How does an antibody grip a surface where small nonpolar patches are mixed in with charged and hydrogen-bonding groups? That was the problem at this site on small ribosomal subunit protein uS8 from Candidatus Roizmanbacteria. Its loops offered proline and leucine to pack against, but the site also held lysine, aspartate and asparagine, which are costly to bury without a polar partner.

Target sequence: MEKLPNVPQIKHKNMYTIGDLMIRLKNGYMSRKPSVECLYSNFSLALLDKLRQLEYIQSYSVGDDARKTITVELRYNDGRPAITGLKIFSKPGQRRYTSAKKLRPVLSNLGHAILSSPLGLITNHEARKKHVGGEFLFEIW

Starting antibody Fv: VH: QVQLVQSGAEVKKPGASVKVSCKAFGYTFTDYLIHWVRQAPGQGLEWVGWIYPASGYTNYAQKFQGRVTMTRDTSISTAYMELSRLRSDDTAVYYCARSNVYTYPLDIWGQGTMVTVSS VL: DIQMTQSPSSVSASVGDRVTIACRASESVGVQLNWYQQRPGKAPQLLIYAAKLLQSGVPSRFSGSGSGTDFTLTINSLQPEDFATYYCQQGYDPSVTFGGGTKLEIK

The predicted pose of the binder on its target:
Amino acid sequence: MEKLPNVPQIKHKNMYTIGDLMIRLKNGYMSRKPSVECLYSNFSLALLDKLRQLEYIQSYSVGDDARKTITVELRYNDGRPAITGLKIFSKPGQRRYTSAKKLRPVLSNLGHAILSSPLGLITNHEARKKHVGGEFLFEIW
Amino acid sequence: QVQLVQSGAEVKKPGASVKVSCKAFGYTFTDYLIHWVRQAPGQGLEWVGWIYPASGYTNYAQKFQGRVTMTRDTSISTAYMELSRLRSDDTAVYYCARSNVYTYPLDIWGQGTMVTVSS
Amino acid sequence: DIQMTQSPSSVSASVGDRVTIACRASESVGVQLNWYQQRPGKAPQLLIYAAKLLQSGVPSRFSGSGSGTDFTLTINSLQPEDFATYYCQQGYDPSVTFGGGTKLEIK
């Protein structure tokens, strides 16, 4: 059993937010939608910015109204969805943690693992480079 | 009311150390980062580093690595910054400020602590 | 470290004017750019986060825009209380950095 590390942990509310957002992305891509919506949170913003940086989404924008609904523009490469697979690891009731040394490539470096760490949301590559472990959230490819 | 209250002004001689405290009120201390930011007279803001109170993990600006130590006492919701081997160009107002752990907007600031280093 | 460059370093304007302040990052920070106001003798205060979102209690005459490397703070209909120094700050890298500041003087 992995120990709880001395790093920022995803709050129970944020774990539901992760699941909801990733399901919306998966379903949006499966239905070939141009965009999906999700609710604003500090965590959602950071996660979407990471996904955009890694080119799993085209862009996102925060609405100007009181709800701050985020619209996520989905990315298609020659008609192919930018996200083809997703596996959630850390869940409410069963949190998953890892060290930098235990991380391995996702699909021979074609995919990514996303962790919550003292340095924010980071990929498996960033975690190994900076020698920082954390809560293992999901793999995406 | 969410606020950060800092310890009082300090006058130090070169070569000494200073330890500034920052007490948090009105929120869950362990949920947010505490940053330290300094400002020399007439100058801009300079980030010193942050501490994550839940774990004690720290991230320091490279300029201060080796001279700064950030600590906390979660039982009294207080963060500390200690700067050693002081020199005259360390004279500044030192602020603590909090941010969330993901995107780092500094939404609550302490009142500042003037640290004067003179012979 | 991500370097933040502000321009201009100072500006003088009259009450009622529109003022624009620029901030440039040395590499992309997405939308994770924050703006602060610091009145003389006071601690800074957060004005805008995520490039364009107003912090609670901030008047609507303040607005922000930009993404990536180029960002702008705009103050519409300048008021006497807006006499202050303004700073940008990137929140993309956990080692945050500030711009050099823009001093706004009211005539």

All the structures and outcomes here were computed, by predicting each complex and evaluating its interface, and none was measured. Numbering is sequential along each chain and follows no antibody scheme. Binder residues carry a VH or VL label, and unlabelled residues belong to the target. Each variant was made from, and compared with, the best design so far, called the reference.

In the starting model, CDR-H2 lay against Asn6 to Pro8 and Pro118, while CDR-H3 reached Phe43 and Leu121. VL covered Tyr40, Val62 and the helix bearing Asp49 and Gln53.

The first variant, VH Tyr57→Phe + VH Asn100→Thr + VH Asp107→Lys, was predicted to destabilize the complex strongly. VH Tyr57 in CDR-H2 had rested on Pro118 and VH Asn100 in CDR-H3 on Asn42, while VH Asp107 had no consistent partner on the target. The variant could not be placed reliably, so the lost hydroxyl, the lost amide and the charge reversal all remained possible causes.

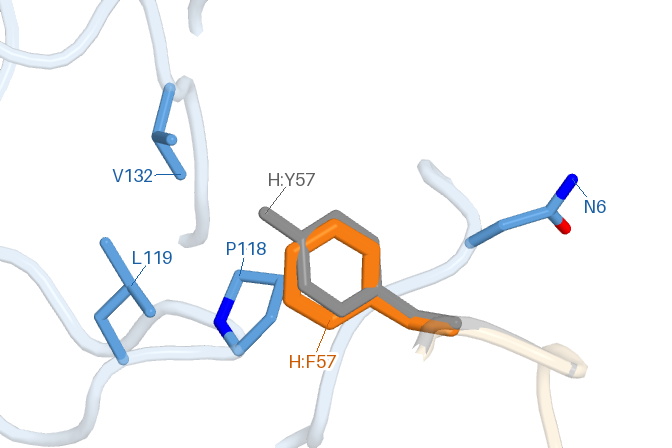
VH Tyr57→Phe laid onto the reference pose near Asn6, Pro118, Leu119 and Val132, with the old side chain gray, the new one orange and target residues blue. Dashes in these pictures mark polar contacts in a single prediction; the text follows the consensus of the predictions, so the two can differ.

VH Tyr52→Met + VH Ser55→Gln + VH Tyr102→Phe also gave a large predicted destabilization. In CDR-H2, VH Tyr52 had covered Val7 and Pro8, and VH Ser55 had hydrogen-bonded to the Asn6 backbone. In CDR-H3, VH Tyr102 had sat among Ile10, Phe43 and Leu121. No dependable pose emerged, and no single change could be blamed.

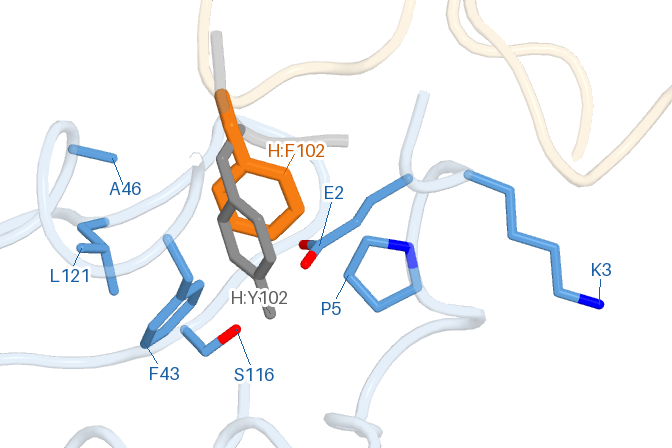
VH Tyr102→Phe, shown with Phe43, Ala46, Ser116 and Leu121 among the surrounding target residues.

On its own, VH Ser55→Leu was predicted to destabilize the complex severely. Leucine lacks the hydroxyl that had bonded to the Asn6 backbone, and it needs more room than serine. Either could have mattered, but the model was too uncertain to show where the new side chain went.

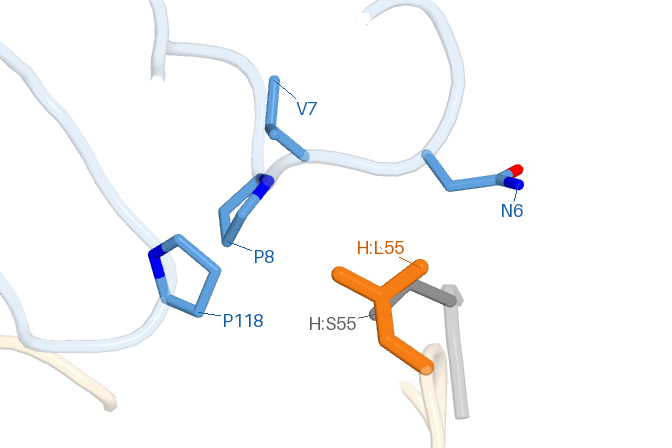
VH Ser55→Leu beside Asn6, Val7, Pro8 and Pro118.

VL Leu53→Trp left predicted stability essentially unchanged. This CDR-L2 leucine had touched Tyr40 and Val62. The larger indole kept Val62 and reached Gly63, Asp64 and Lys68, but left Tyr40. Elsewhere, VH Trp50 lost Pro118, VH Tyr52 lost Val7 and VH Tyr102 lost Ile10. The gains and losses may have cancelled, and the change was not kept.

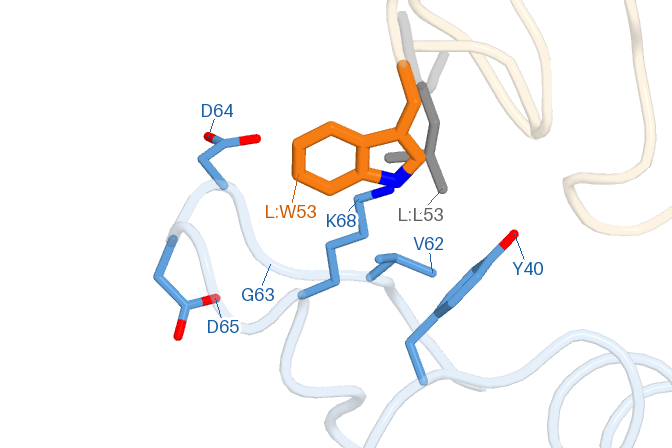
VL Leu53→Trp with Tyr40, Val62, Gly63, Asp64, Asp65 and Lys68.

With VH Tyr104→Phe, the complex was predicted to be far less stable. This CDR-H3 tyrosine had only grazed Leu119 and Gly120, and the variant had no trustworthy pose, so the contacts did not explain the result. Since only a hydroxyl was removed, one possibility is that it helped hold the antibody's own loop in shape.

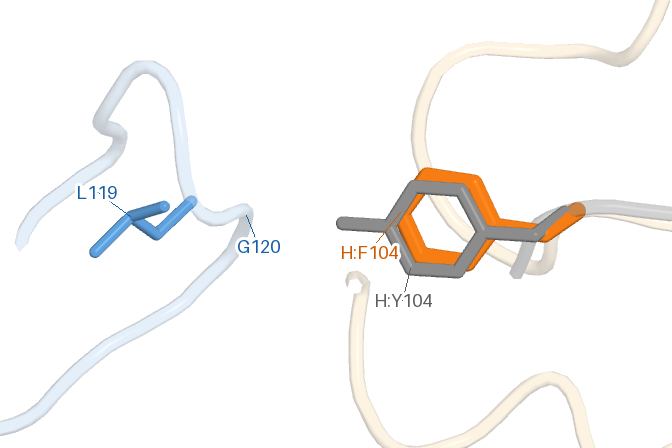
VH Tyr104→Phe next to Leu119 and Gly120.

The combination VH Asn59→Asp + VH Thr103→Tyr + VL Tyr92→Asn was predicted to destabilize the complex greatly. VH Asn59 had brushed Leu119, and VH Thr103 had lightly met Asn42, Leu45 and Ala46. VL Tyr92 in CDR-L3 had leaned on Asp49 and hydrogen-bonded to Gln53. Crowding at VH 103 or lost reach at VL 92 was plausible, but no reliable structure supported either explanation.

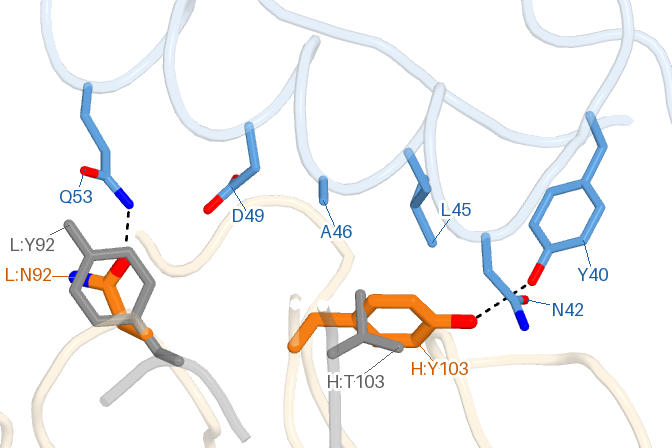
VH Thr103→Tyr and VL Tyr92→Asn with Tyr40, Asn42, Leu45, Ala46, Asp49 and Gln53.

VL Tyr49→Arg was predicted to destabilize the complex, though less drastically. This framework tyrosine had packed against Tyr40 and hydrogen-bonded to Lys68. The arginine's placement was uncertain, but giving up an aromatic ring and bringing a positive charge toward a lysine would be expected to suit this spot poorly.

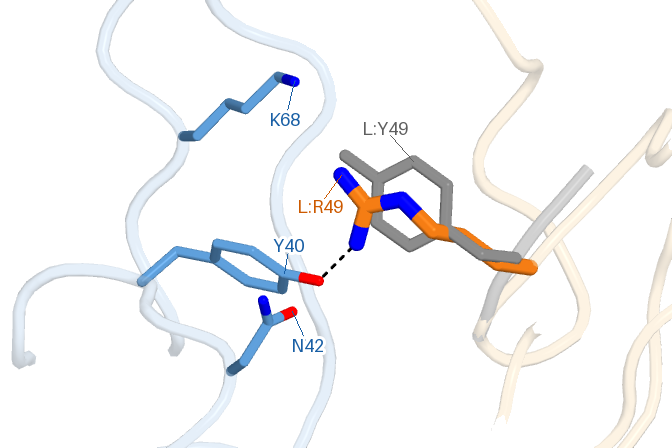
VL Tyr49→Arg near Tyr40, Asn42 and Lys68.

For VH Tyr52→Phe + VH Tyr57→Val + VL Tyr49→Thr, the predicted destabilization was large. The tyrosines had covered Val7 and Pro8, Pro118, and Tyr40, respectively. Valine and threonine offer much less packing surface, and threonine was probably too short to preserve the bond to Lys68. Without a credible pose, those remained inferences.

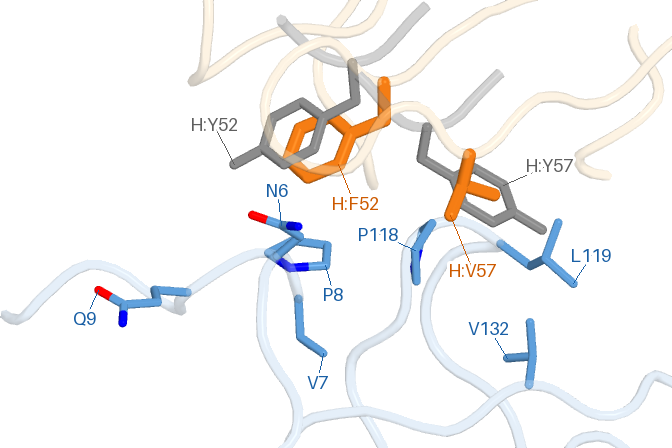
VH Tyr52→Phe and VH Tyr57→Val with Asn6 to Gln9, Pro118, Leu119 and Val132.

VH Asp31→Tyr + VH Tyr52→Ile + VL Lys52→Leu was likewise predicted to destabilize the complex sharply. VH Asp31 in CDR-H1 had formed a salt bridge with Lys11. VL Lys52 in CDR-L2 had formed another with Asp64, besides bonding to the Val62 backbone. Removing both charges along with the ring over Pro8 may have cost too much, although the new arrangement could not be resolved.

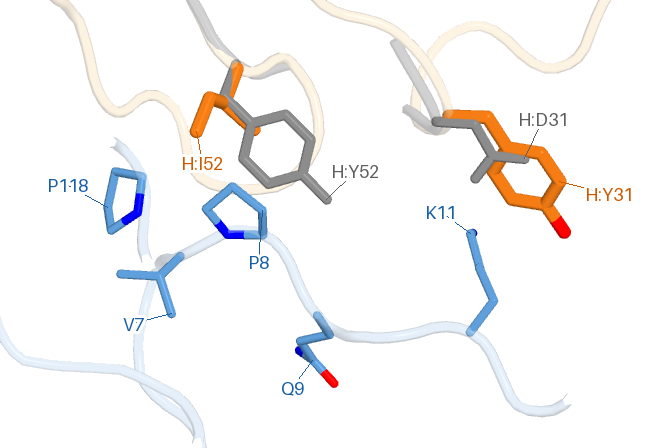
VH Tyr52→Ile and VH Asp31→Tyr laid onto the reference pose, with Val7, Pro8, Gln9, Lys11 and Pro118.

VH Ser55→Ile was predicted to stabilize the complex strongly, and this variant became the reference. The hydrogen bond to the Asn6 backbone disappeared, but isoleucine still packed against Asn6 and now reached Pro8 and Pro118. VH Tyr52 traded Val7 for Pro118, VH Trp50 left Pro118, and VH Tyr102 left Ile10.

A nonpolar bridge between the two target loops apparently outweighed the lost bond. Hydrophobicity alone could not account for it, because leucine had done the opposite in the same background. Isoleucine branches one carbon closer to the backbone, and that shape probably fitted the space better.

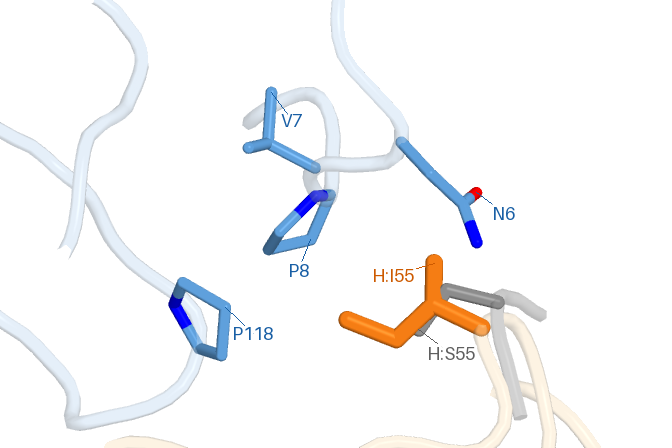
VH Ser55→Ile beside Asn6, Val7, Pro8 and Pro118.

Built on that reference, VL Ser28→Thr + VL Gly30→Arg + VL Leu53→Glu was predicted to destabilize the complex heavily. In CDR-L1, VL Ser28 and VL Gly30 had only skimmed Arg52 and Asp49, respectively. VL Leu53 had lain against Tyr40, Val62 and Lys68. No clear pose resulted. Glutamate may have suited that largely nonpolar contact poorly despite the nearby lysine, or replacing glycine may have strained the loop.

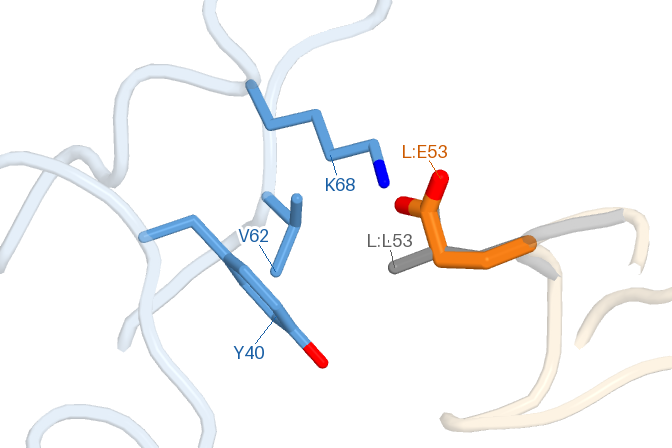
VL Leu53→Glu laid onto the reference pose near Tyr40, Val62 and Lys68.

VH Ile55→Ser + VL Gln32→Arg + VL Pro94→Thr produced a large predicted destabilization. VL Arg32 replaced a hydrogen bond to Asp49 with a salt bridge and packed along Leu45 and Ala46, while VL Thr94 kept the contact with Leu119. VH Ser55, however, touched only Asn6, and VH Tyr52 lost Pro118. Undoing the isoleucine was the likeliest cost, given its earlier effect alone, and the new salt bridge did not rescue the combination.

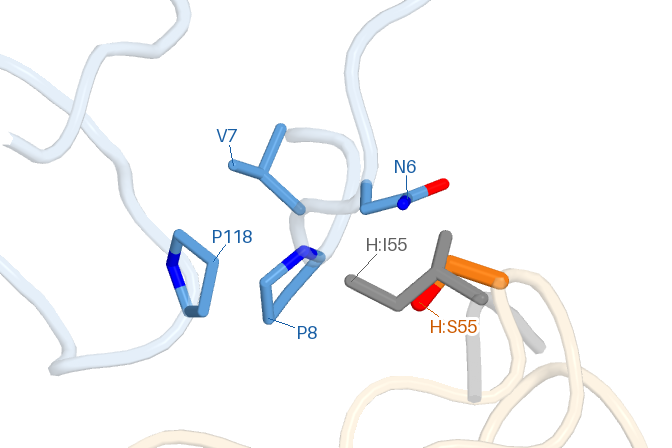
VH Ile55→Ser with Asn6, Val7, Pro8 and Pro118.

VH Tyr52→Met + VH Val101→Ser + VH Pro105→Glu was predicted to stabilize the complex, and all three changes passed into the new reference. Their own contacts explained little. VH Met52 covered Pro8 and Pro118 as the tyrosine had, VH 101 still only brushed Gly120, and VH 105 still had no steady target partner.

The pose shifted, though. VH Tyr102 gained a hydrogen bond to Ser116 and packing against Leu121, while VL Val31 lost Tyr60 and VL Leu53 lost Lys68. The changes may together have let CDR-H3 settle more favorably, but none could be credited individually.

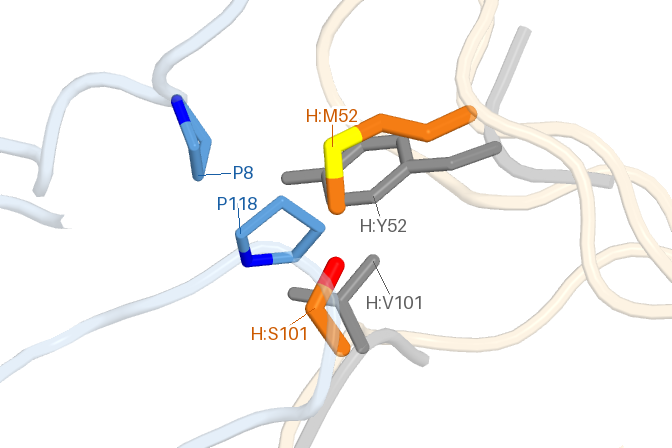
VH Tyr52→Met and VH Val101→Ser with Pro8 and Pro118.

VH Tyr57→Ile was predicted to destabilize the complex. The tyrosine had spanned Pro118 and Leu119, whereas the isoleucine turned up at Leu45 and Val62, previously covered by VL. Meanwhile, VL Ser28 and VL Tyr92 formed hydrogen bonds to Gln9. This pointed to a reoriented antibody and suggested that the broad ring had helped hold the earlier arrangement.

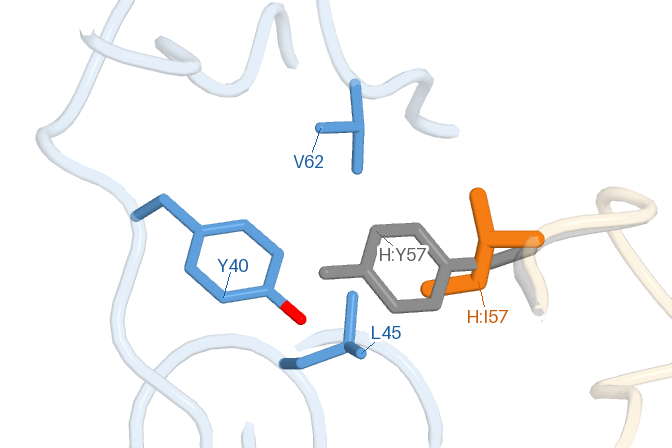
VH Tyr57→Ile with Tyr40, Leu45 and Val62, the reference binder laid onto the variant's pose.

VL Lys52→Phe led to a much less stable predicted complex. The lysine had packed against Val62 and hydrogen-bonded to its backbone, a bond that a phenylalanine side chain cannot make. The ring instead appeared at Pro8, on the part of the site formerly held by VH, again implying a different binding orientation.

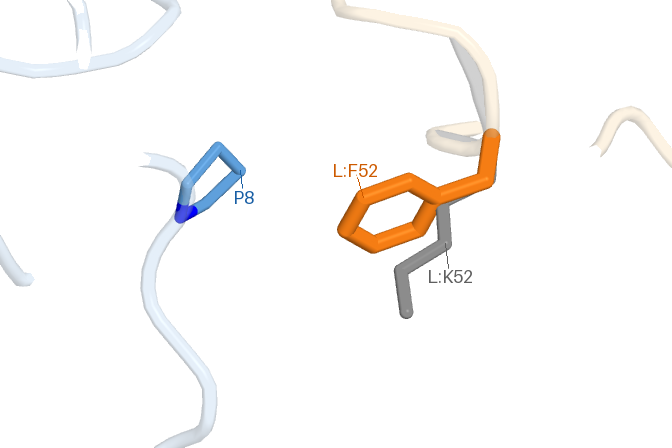
VL Lys52→Phe with Pro8, the reference binder laid onto the variant's pose.

VH Asp31→Trp + VH Ile55→Leu + VL Pro94→Leu was predicted to destabilize the complex severely. It removed the charge paired with Lys11, reshaped the side chain lying on Asn6, Val7 and Pro118, and replaced the proline against Leu119. The variant had no reliable pose. The result agreed with leucine's earlier showing at VH 55, although the other changes could also have contributed.

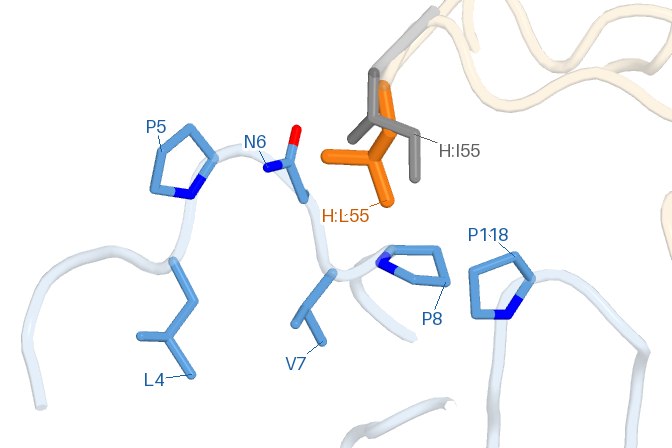
VH Ile55→Leu laid onto the reference pose, with Leu4 to Pro8 and Pro118.

VH Tyr57→Phe + VH Tyr102→Phe + VL Leu53→Arg brought a large predicted destabilization as well. VH Phe102 stayed against Phe43, Ala46 and Leu121 and picked up neighbors including Pro8 and Ile10, but lost the hydrogen bond to Ser116. VH 57 moved from Pro118 and Leu119 to Tyr40, Leu45 and Val62. VL 53 went the opposite way, to Pro118 and a hydrogen bond with Asn6. The antibody seemed to have swivelled around CDR-H3, though which change caused that was unclear.

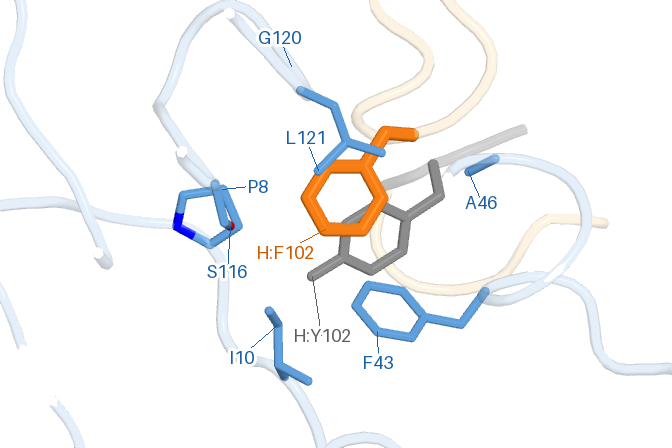
VH Tyr102→Phe with Pro8, Ile10, Phe43, Ala46, Ser116, Gly120 and Leu121.

The best design overall therefore carried VH Tyr52→Met + VH Ser55→Ile + VH Val101→Ser + VH Pro105→Glu, with VL unchanged. Its interface was modelled with confidence, and its complex was predicted to be far more stable than the starting one.

Final design: VH: QVQLVQSGAEVKKPGASVKVSCKAFGYTFTDYLIHWVRQAPGQGLEWVGWIMPAIGYTNYAQKFQGRVTMTRDTSISTAYMELSRLRSDDTAVYYCARSNSYTYELDIWGQGTMVTVSS VL: DIQMTQSPSSVSASVGDRVTIACRASESVGVQLNWYQQRPGKAPQLLIYAAKLLQSGVPSRFSGSGSGTDFTLTINSLQPEDFATYYCQQGYDPSVTFGGGTKLEIK

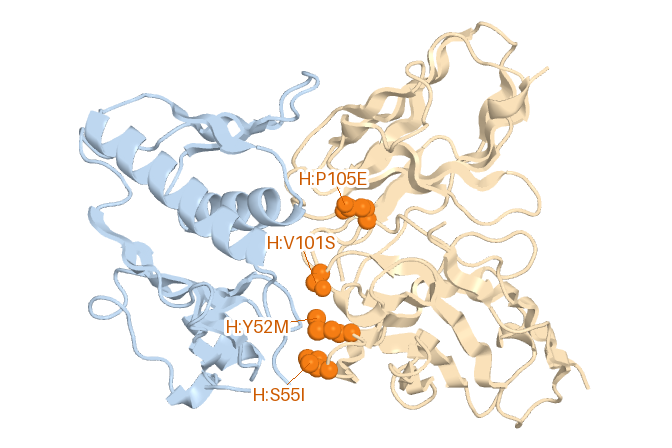
The whole final complex, with the target pale blue, the binder pale orange and the side chains that differ from the start as orange spheres.

For this target, the predictions favored well-shaped nonpolar cover over Asn6 to Pro8 and over Pro118 and Leu119. The clearest preference was for isoleucine at VH 55, accompanied by methionine or tyrosine at VH 52 and tyrosine at VH 57. In CDR-H3, the favored model placed the VH Tyr102 ring against Phe43, Ala46 and Leu121, with a hydrogen bond to Ser116, although that position was never changed alone. The polar parts of the site were met by matching partners: VH Asp31 for Lys11, VL Tyr49 for Lys68, VL Lys52 for the Val62 backbone and VL Tyr92 for Gln53.

The single changes that the predictions disfavored were leucine at VH 55, isoleucine at VH 57, phenylalanine at VH 104 or VL 52, and arginine at VL 49, while extra bulk at VL 53 brought no gain. Overall, they favored a beta-branched hydrophobic side chain between the target's proline-bearing loops, with the surrounding polar partners and even the lightly engaged VH Tyr104 left in place.